Minibinder design against a Leptospira DinB family protein

Target sequence: MPNLFEENEILLSEGITLLEVLPDSLYHPAGNENLSSVGEHFRHIIEHYQMFFQGMSCGYIDYDNRKRNVKLETNRAFAIETLSSISLELQQNGIPEGQILVSQNYNPDFPKPVLSSTIERELMFLVSHTVHHYAIIAMILKGYGFSVPIRFGYSPATLYAKQFSTT

Starting minibinder: SFEFFERILENLQRRFGDSDDPRVQALIELLQFLFEMFSGFDDEDFELFDEATLRFYLQFEFEHNPNFAGLDFDALFQ

Structure prediction before any mutation:
């Protein structure tokens, strides 16, 4: 069973492969203000990994401390470069062990909590979080008529089919 | 919140719930799967998944997927 650093690396590698074949016009489309863009979803994914690694160095992750860096959501080449750097960091880690504190605003009516977690648990969260955004990305791209590569297996139909896999 | 998903599922059931059409059944199952997948998601970032995105995807499917030929797309979003 691959460790969770490896699982996250594979997931980001699949995102890089998609972005390498995606035209710039579909990363941040003009004139469709009612939809989130592929770029916004990648920026959101990237910034969660950035908060994870920043917090890993000091024992405290604050997922809400994201900067919403416009360059990440508007510049496909910059997103690829940033994903590649995060992928390299994921490759350089050992077995995911250790306690960590996590803060994330889950209810704006209450003070932001600080909760106990583990590196392993946060990597599991990042996998689930990234897969959900990949599903949304696949929906957006299909809506534009883009043929999503079969290697990017996160379309709704594919995810639905995977839940019936026996092995 | 995913209230839009509940509305879409209710509209589908109300308009097509008595149908023996396997295309309607497949659509219901897919939408139920999507609702379950996203319903436990913390929507701290409310842009993660919304009605506009689902509508955009389904409109393409209704226009191009022969399994959905003849279904009333607009009824889903009333």
């Amino acid at each position: 069973m691959p460790n969770l650093f490896e699982e996250n690396e594979i997931l980001l590698s699949e995102g890089i492969t998609l972005l390498e074949v995606l035209p710039d016009s579909l990363y941040h489309p003009a004139g469709n203000e009612n939809l989130s863009s592929v770029g916004e979803h990648f920026r959101h994914i990237i910034e969660h990994y950035q908060m994870f690694f920043q917090g890993m160095s000091c024992g405290y992750i604050d997922y809400d401390n994201r900067k919403r860096n416009v360059k990440l959501e508007t510049n496909r080449a910059f997103a690829i470069e940033t994903l590649s750097s995060i992928s390299l960091e994921l490759q350089q880690n050992g077995i995911p062990e250790g306690q960590i504190l996590v803060s994330q605003n889950y209810n704006p009516d209450f003070p932001k909590p600080v909760l106990s977690s583990t590196i392993e648990r946060e990597l599991m969260f990042l996998v689930s979080h990234t897969v959900h955004h990949y599903a949304i990305i696949a929906m957006i791209l299909k809506g534009y008529g883009f043929s999503v590569p079969i290697r990017f297996g996160y379309s709704p139909a594919t995810l639905y089919a995977k839940q019936f896999s026996t092995t | 919140s995913f209230e839009f998903f509940e509305r879409i599922l209710e509209n589908l059931q109300r308009r097509f719930g008595d149908s023996d059409d396997p295309r309607v059944q497949a659509l219901i199952e897919l939408l139920q799967f999507l609702f379950e997948m996203f319903s436990g998601f913390d929507d701290e970032d409310f842009e993660l998944f919304d009605e506009a995105t689902l509508r955009f995807y389904l409109q393409f499917e209704f226009e191009h997927n022969p399994n959905f030929a003849g279904l009333d797309f607009d009824a889903l979003f009333q």

The structures and binding effects described here may be plausible, but they are computed predictions and have not been measured.

Mutant 1. With F41→L and F49→P, both in binder loops, predicted affinity falls sharply from that of the starting design. F41 had rested against target H129 and H132, and F49 against target I136 and M139. The mutant cannot be placed reliably on the target, so its contacts are unknown. Both aromatic rings are gone and proline restricts the backbone, but neither change can be blamed individually.

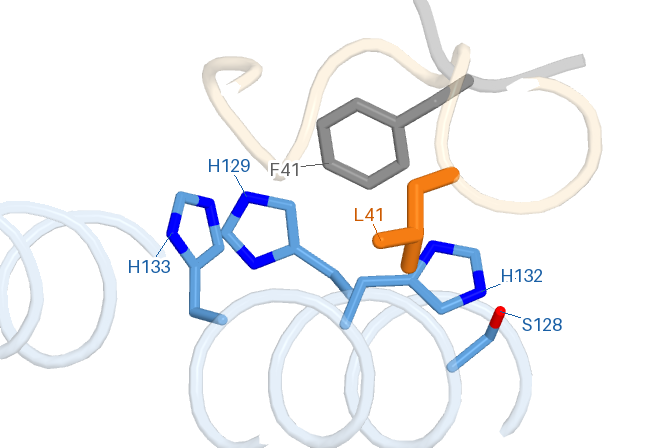
F41→L near target H129 and H132, with the mutant laid onto the earlier pose and the old side chain in gray, the new one in orange and target residues in blue. Here and below, any dashes link polar atoms that lie close in one sampled model; only those that persist from model to model count as bonds in the text.

Mutant 2. A52→E, in binder helix 4, is predicted to bind more weakly than the starting design. The alanine only grazed target N34 and L35. The binder now docks differently, with the glutamate brushing target H132, and such light contacts do not explain the loss.

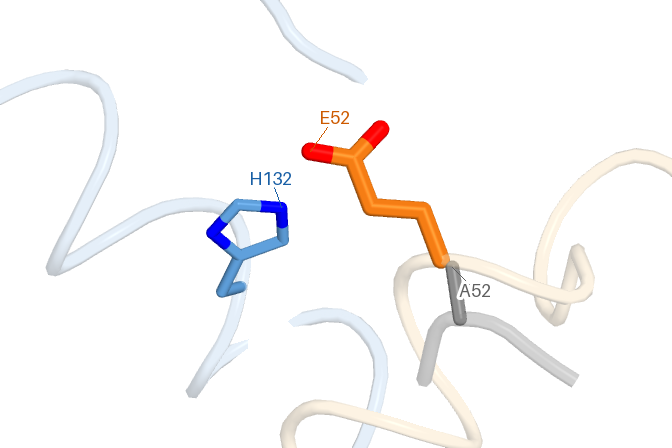
A52→E beside target H132, with the old binder laid onto the new pose.

Mutant 3. F56→Y, also in helix 4, is expected to reduce affinity. The phenylalanine lay against target L35, G143 and Y144, whereas the tyrosine keeps only L35. The binder shifts: its D43 gains a hydrogen bond to target N105, its T53 leaves target I140, and its Y57 trades target K142 for I140. The added hydroxyl probably fits poorly in this largely nonpolar site.

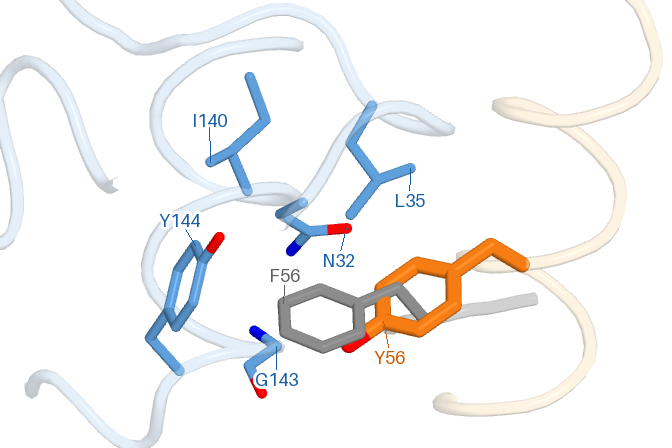
F56→Y with target L35, G143 and Y144.

Mutant 4. Y57→K, in helix 4, is far inferior to the starting design by the score. The tyrosine packed against target M139, K142 and P156, and no dependable complex emerges for the lysine mutant. A flexible, positive side chain is likely a poor substitute for a broad ring here, especially beside the target's own K142.

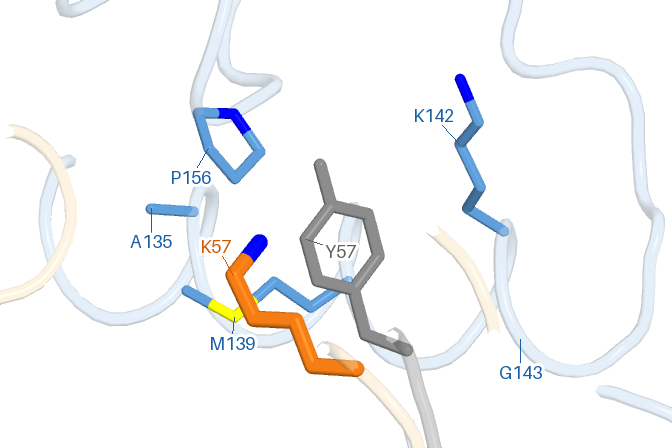
Y57→K near target M139, K142 and P156, with the mutant laid onto the earlier pose.

Mutant 5. F41→M in the loop after helix 2, together with F62→I in helix 4, brings a large increase in predicted affinity. Position 41 exchanges target H129 for I136 while keeping H132, and neither residue at 62 makes lasting contact with the target. Binder L30 gains target Y160 and binder F38 gains target A135, while binder M37 stops packing against H132 and binder E47 loses its salt bridge to target R68. Flexible methionine may let this region settle more closely, but an indirect contribution from I62 cannot be excluded. Both changes are carried forward in what is now the current lead.

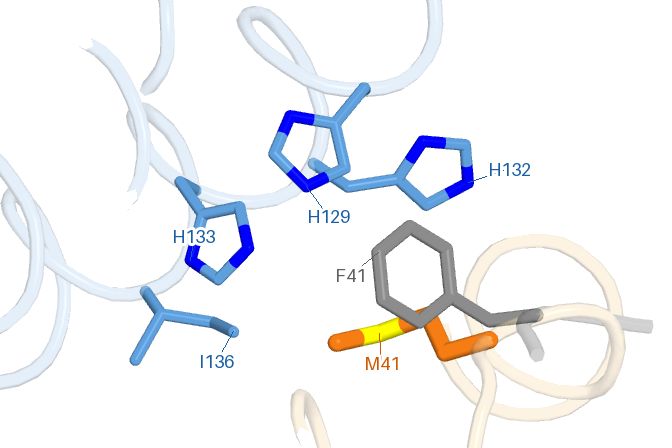
F41→M with target H129, H132, H133 and I136.

Mutant 6. M37→F, in helix 2, is predicted to bind much more tightly than the current lead. The methionine touched target L159 and made a backbone hydrogen bond to target H132. Phenylalanine keeps both interactions and also packs against target V131, H132 and A135. Its broad ring appears to fill a mostly hydrophobic patch that methionine left partly uncovered. This mutant becomes the current lead, carrying F37, M41 and I62.

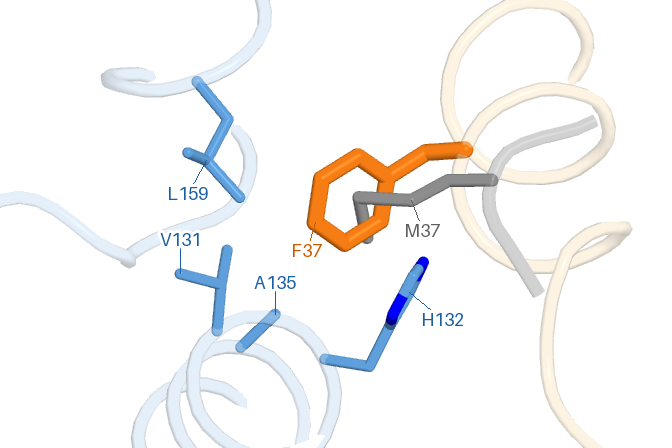
F37, from M37→F, with target V131, H132, A135 and L159.

Mutant 7. Combining E44→A in helix 3 with Y57→I in helix 4 is expected to reduce affinity greatly. E44 lay against target H44 and formed a salt bridge with target R66, although it was also near the like-charged target D64. Alanine makes no steady contact. The binder adopts another orientation, in which I57 meets target I136 instead of M139, K142 and P156. Losing either the salt bridge or the ring could account for the result.

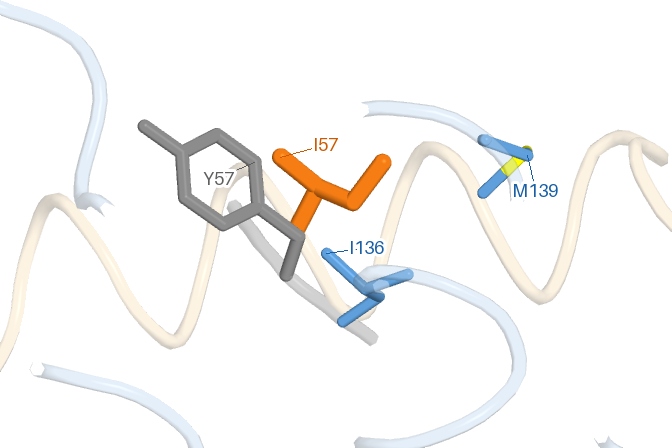
Y57→I near target I136 and M139, with the old binder laid onto the new pose.

Mutant 8. E29→A, in helix 2, leaves predicted affinity about where it is in the current lead. The glutamate's hydrogen bond to target Y160 gives way to a faint touch from alanine. That bond seems to add little, as is common when water can serve equally well as a partner. The change is not kept.

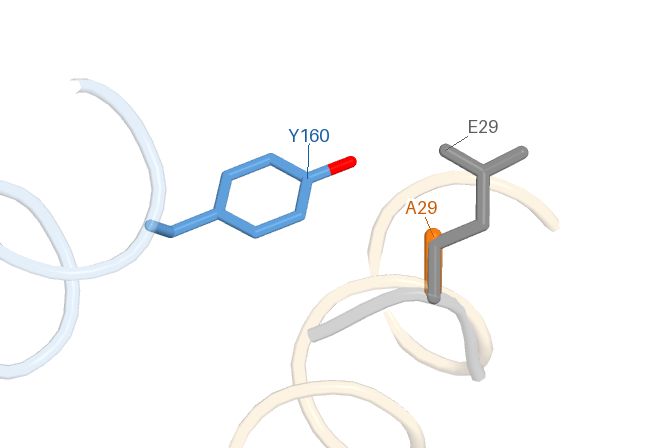
E29→A beside target Y160.

Mutant 9. A52→E, this time made in the current lead, is about equal to it by the score. Glutamate skims target N34 and L35, just as alanine does. The loss and altered docking of mutant 2 do not recur, perhaps because the revised interface holds the binder in place better. The lead keeps A52.

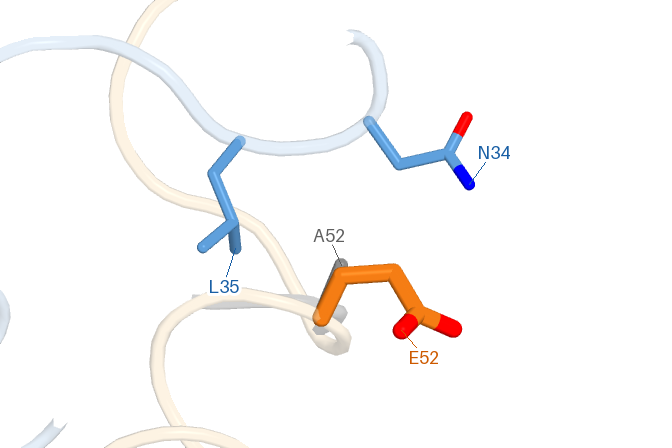
A52→E with target N34 and L35.

Mutant 10. When E29→A and A52→E are made together, predicted affinity is again essentially unchanged. The hydrogen bond from position 29 to target Y160 is lost, while E52 settles against target N34. The pair behaves like each change alone on this lead, and neither is adopted.

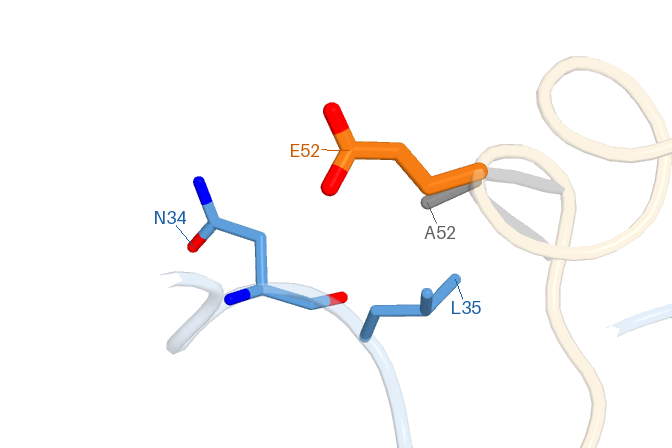
A52→E next to target N34 and L35.

Mutant 11. Y57→D is predicted to bind far more weakly than the current lead. The tyrosine's contacts with target M139, K142 and P156 disappear, and the aspartate lies against target I136 in a different binding mode. A negative charge might seem suited to K142, yet it fares badly, as the positive lysine did. Along with the isoleucine in mutant 7, this suggests that the site needs the size and flat surface of the ring.

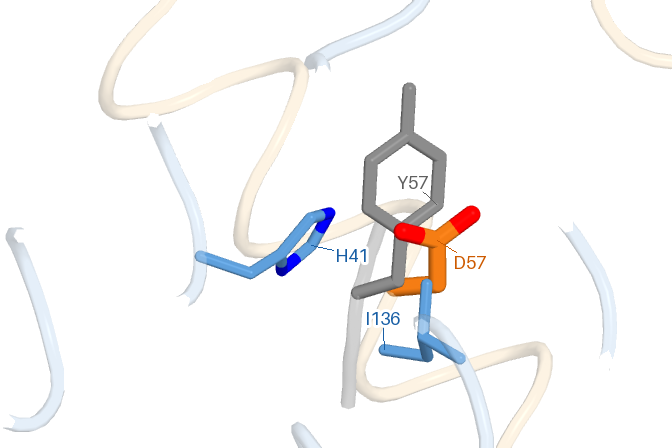
Y57→D near target H41 and I136, with the old binder laid onto the new pose.

Mutant 12. D18→G, in a binder loop, makes no appreciable difference to predicted affinity. Neither residue has a persistent contact with the target, so removing the charge and loosening the backbone here apparently matter little. The current lead stays as it is.

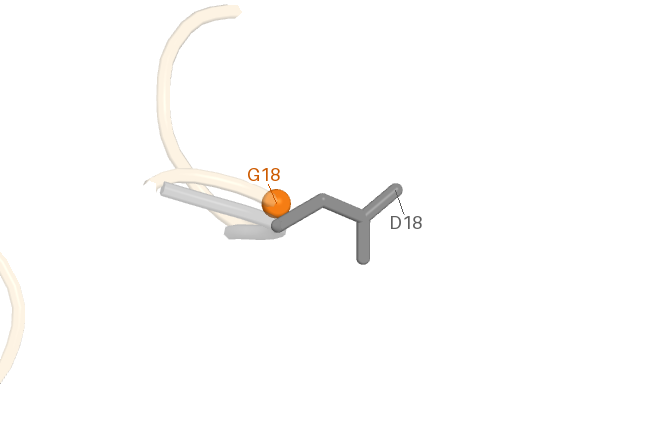
D18→G, with no target residue close enough to be drawn.

Mutant 13. With T53→S in helix 4, predicted affinity decreases relative to the current lead. Threonine packed against target I140, while serine only brushes target L35 and S36. Serine retains the hydroxyl but lacks the methyl group, so that small nonpolar contact with I140 is probably what counts.

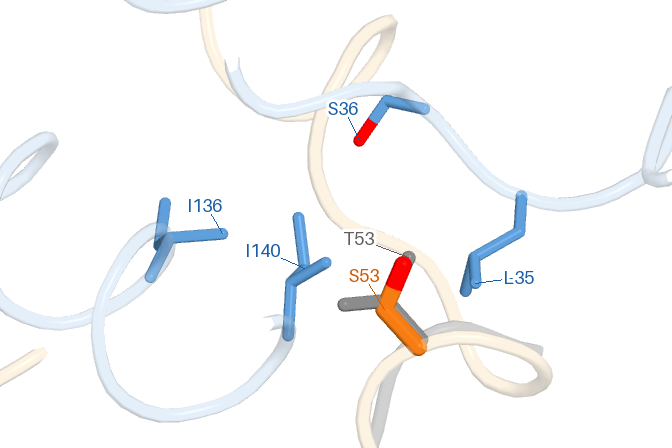
T53→S with target L35, S36, I136 and I140.

Mutant 14. F33→W, in helix 2, is inferior to the current lead by the score. Tryptophan keeps the phenylalanine's contacts with target L159, Y160 and Q163 and adds a hydrogen bond to Q163. However, binder L30 loses its packing against target P156. The larger ring may disturb the neighboring fit by more than the new bond repays.

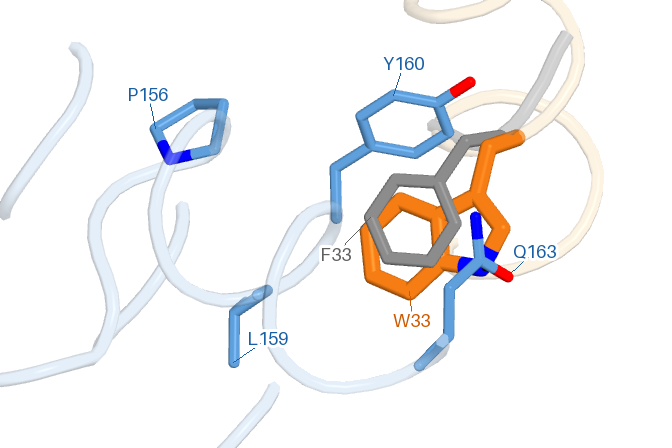
F33→W with target P156, L159, Y160 and Q163.

Mutant 15. A52→E with F60→Y, both in helix 4, is predicted to bind about as tightly as the current lead. E52 rests on target N34, and Y60 covers target K142, G143 and G145 as the phenylalanine did. An added hydroxyl seems to be tolerated at 60, unlike at 56, but neither change is carried forward.

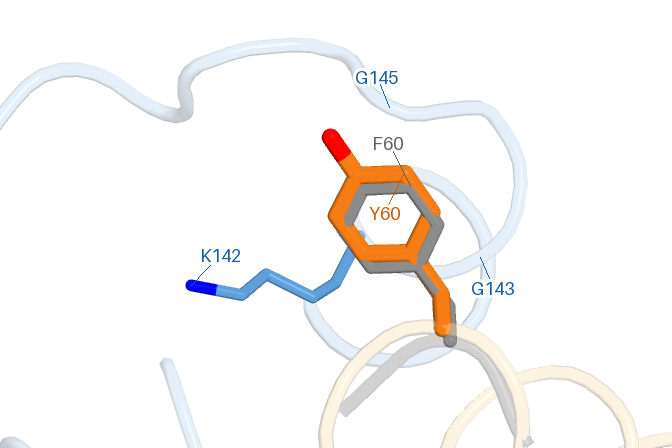
F60→Y with target K142, G143 and G145.

Mutant 16. For D45→N and L48→E, both in helix 3, predicted affinity falls steeply from the current lead. D45 hydrogen-bonded to target H44, H129 and H133. L48 packed against target S36, E40, H41 and H44, with backbone hydrogen bonds to S36 and H41. The mutant docks elsewhere: N45 bonds to the backbone of target P149 and F152, while E48 lies against target Y154 and bonds to T158 and the S155 backbone. Removing the charge from the histidine cluster and placing a new one near target E40 could each disfavor the original arrangement, and their effects cannot be separated.

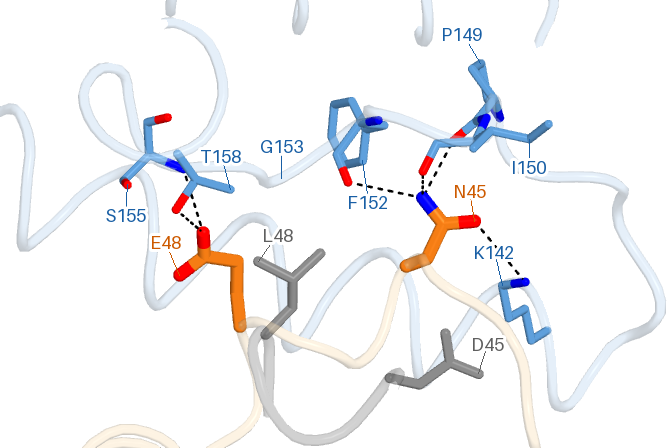
L48→E and D45→N near target P149, F152, S155 and T158, with the old binder laid onto the new pose.

The best design overall is mutant 6, which differs from the start by M37→F, F41→M and F62→I. It is predicted to bind much more tightly than the starting design, and its interface is modelled with confidence.

Final minibinder: SFEFFERILENLQRRFGDSDDPRVQALIELLQFLFEFFSGMDDEDFELFDEATLRFYLQFEIEHNPNFAGLDFDALFQ

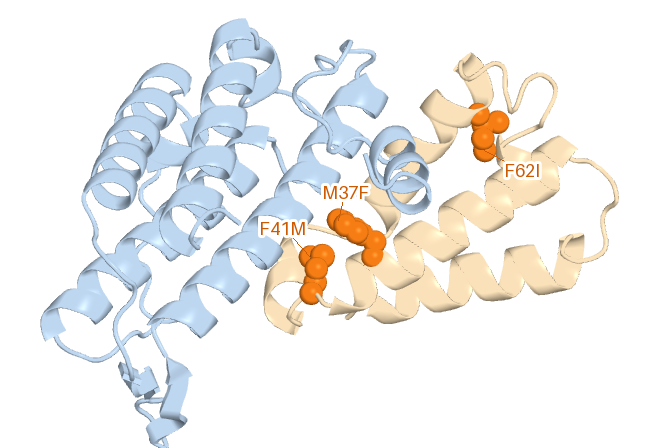
The whole final complex, with the target in pale blue, the binder in pale orange and the side chains that differ from the start as orange spheres.

For this target, the predictions favor broad hydrophobic coverage of the helix running from V131 to Y144 and of the nearby P156, L159 and Y160. The clearest single gain comes from phenylalanine at binder position 37, over target V131, H132, A135 and L159. Methionine at 41 is favored in combination with I62. Elsewhere the binder does best with tyrosine at 57, phenylalanine at 33 and 56, and threonine at 53, while either phenylalanine or tyrosine serves at 60.

The predictions also favor keeping binder E44 by target R66, D45 at the target's histidine cluster, L48 by target H41 and H44, and F49 over target I136 and M139, although each was changed only as part of a pair. Positions 18, 29 and 52 tolerate the changes tried in the final design. The changes to avoid are a charged residue in place of the ring at 57, a smaller side chain at 53, and enlarged rings at 33 or 56, even when a new hydrogen bond comes with them.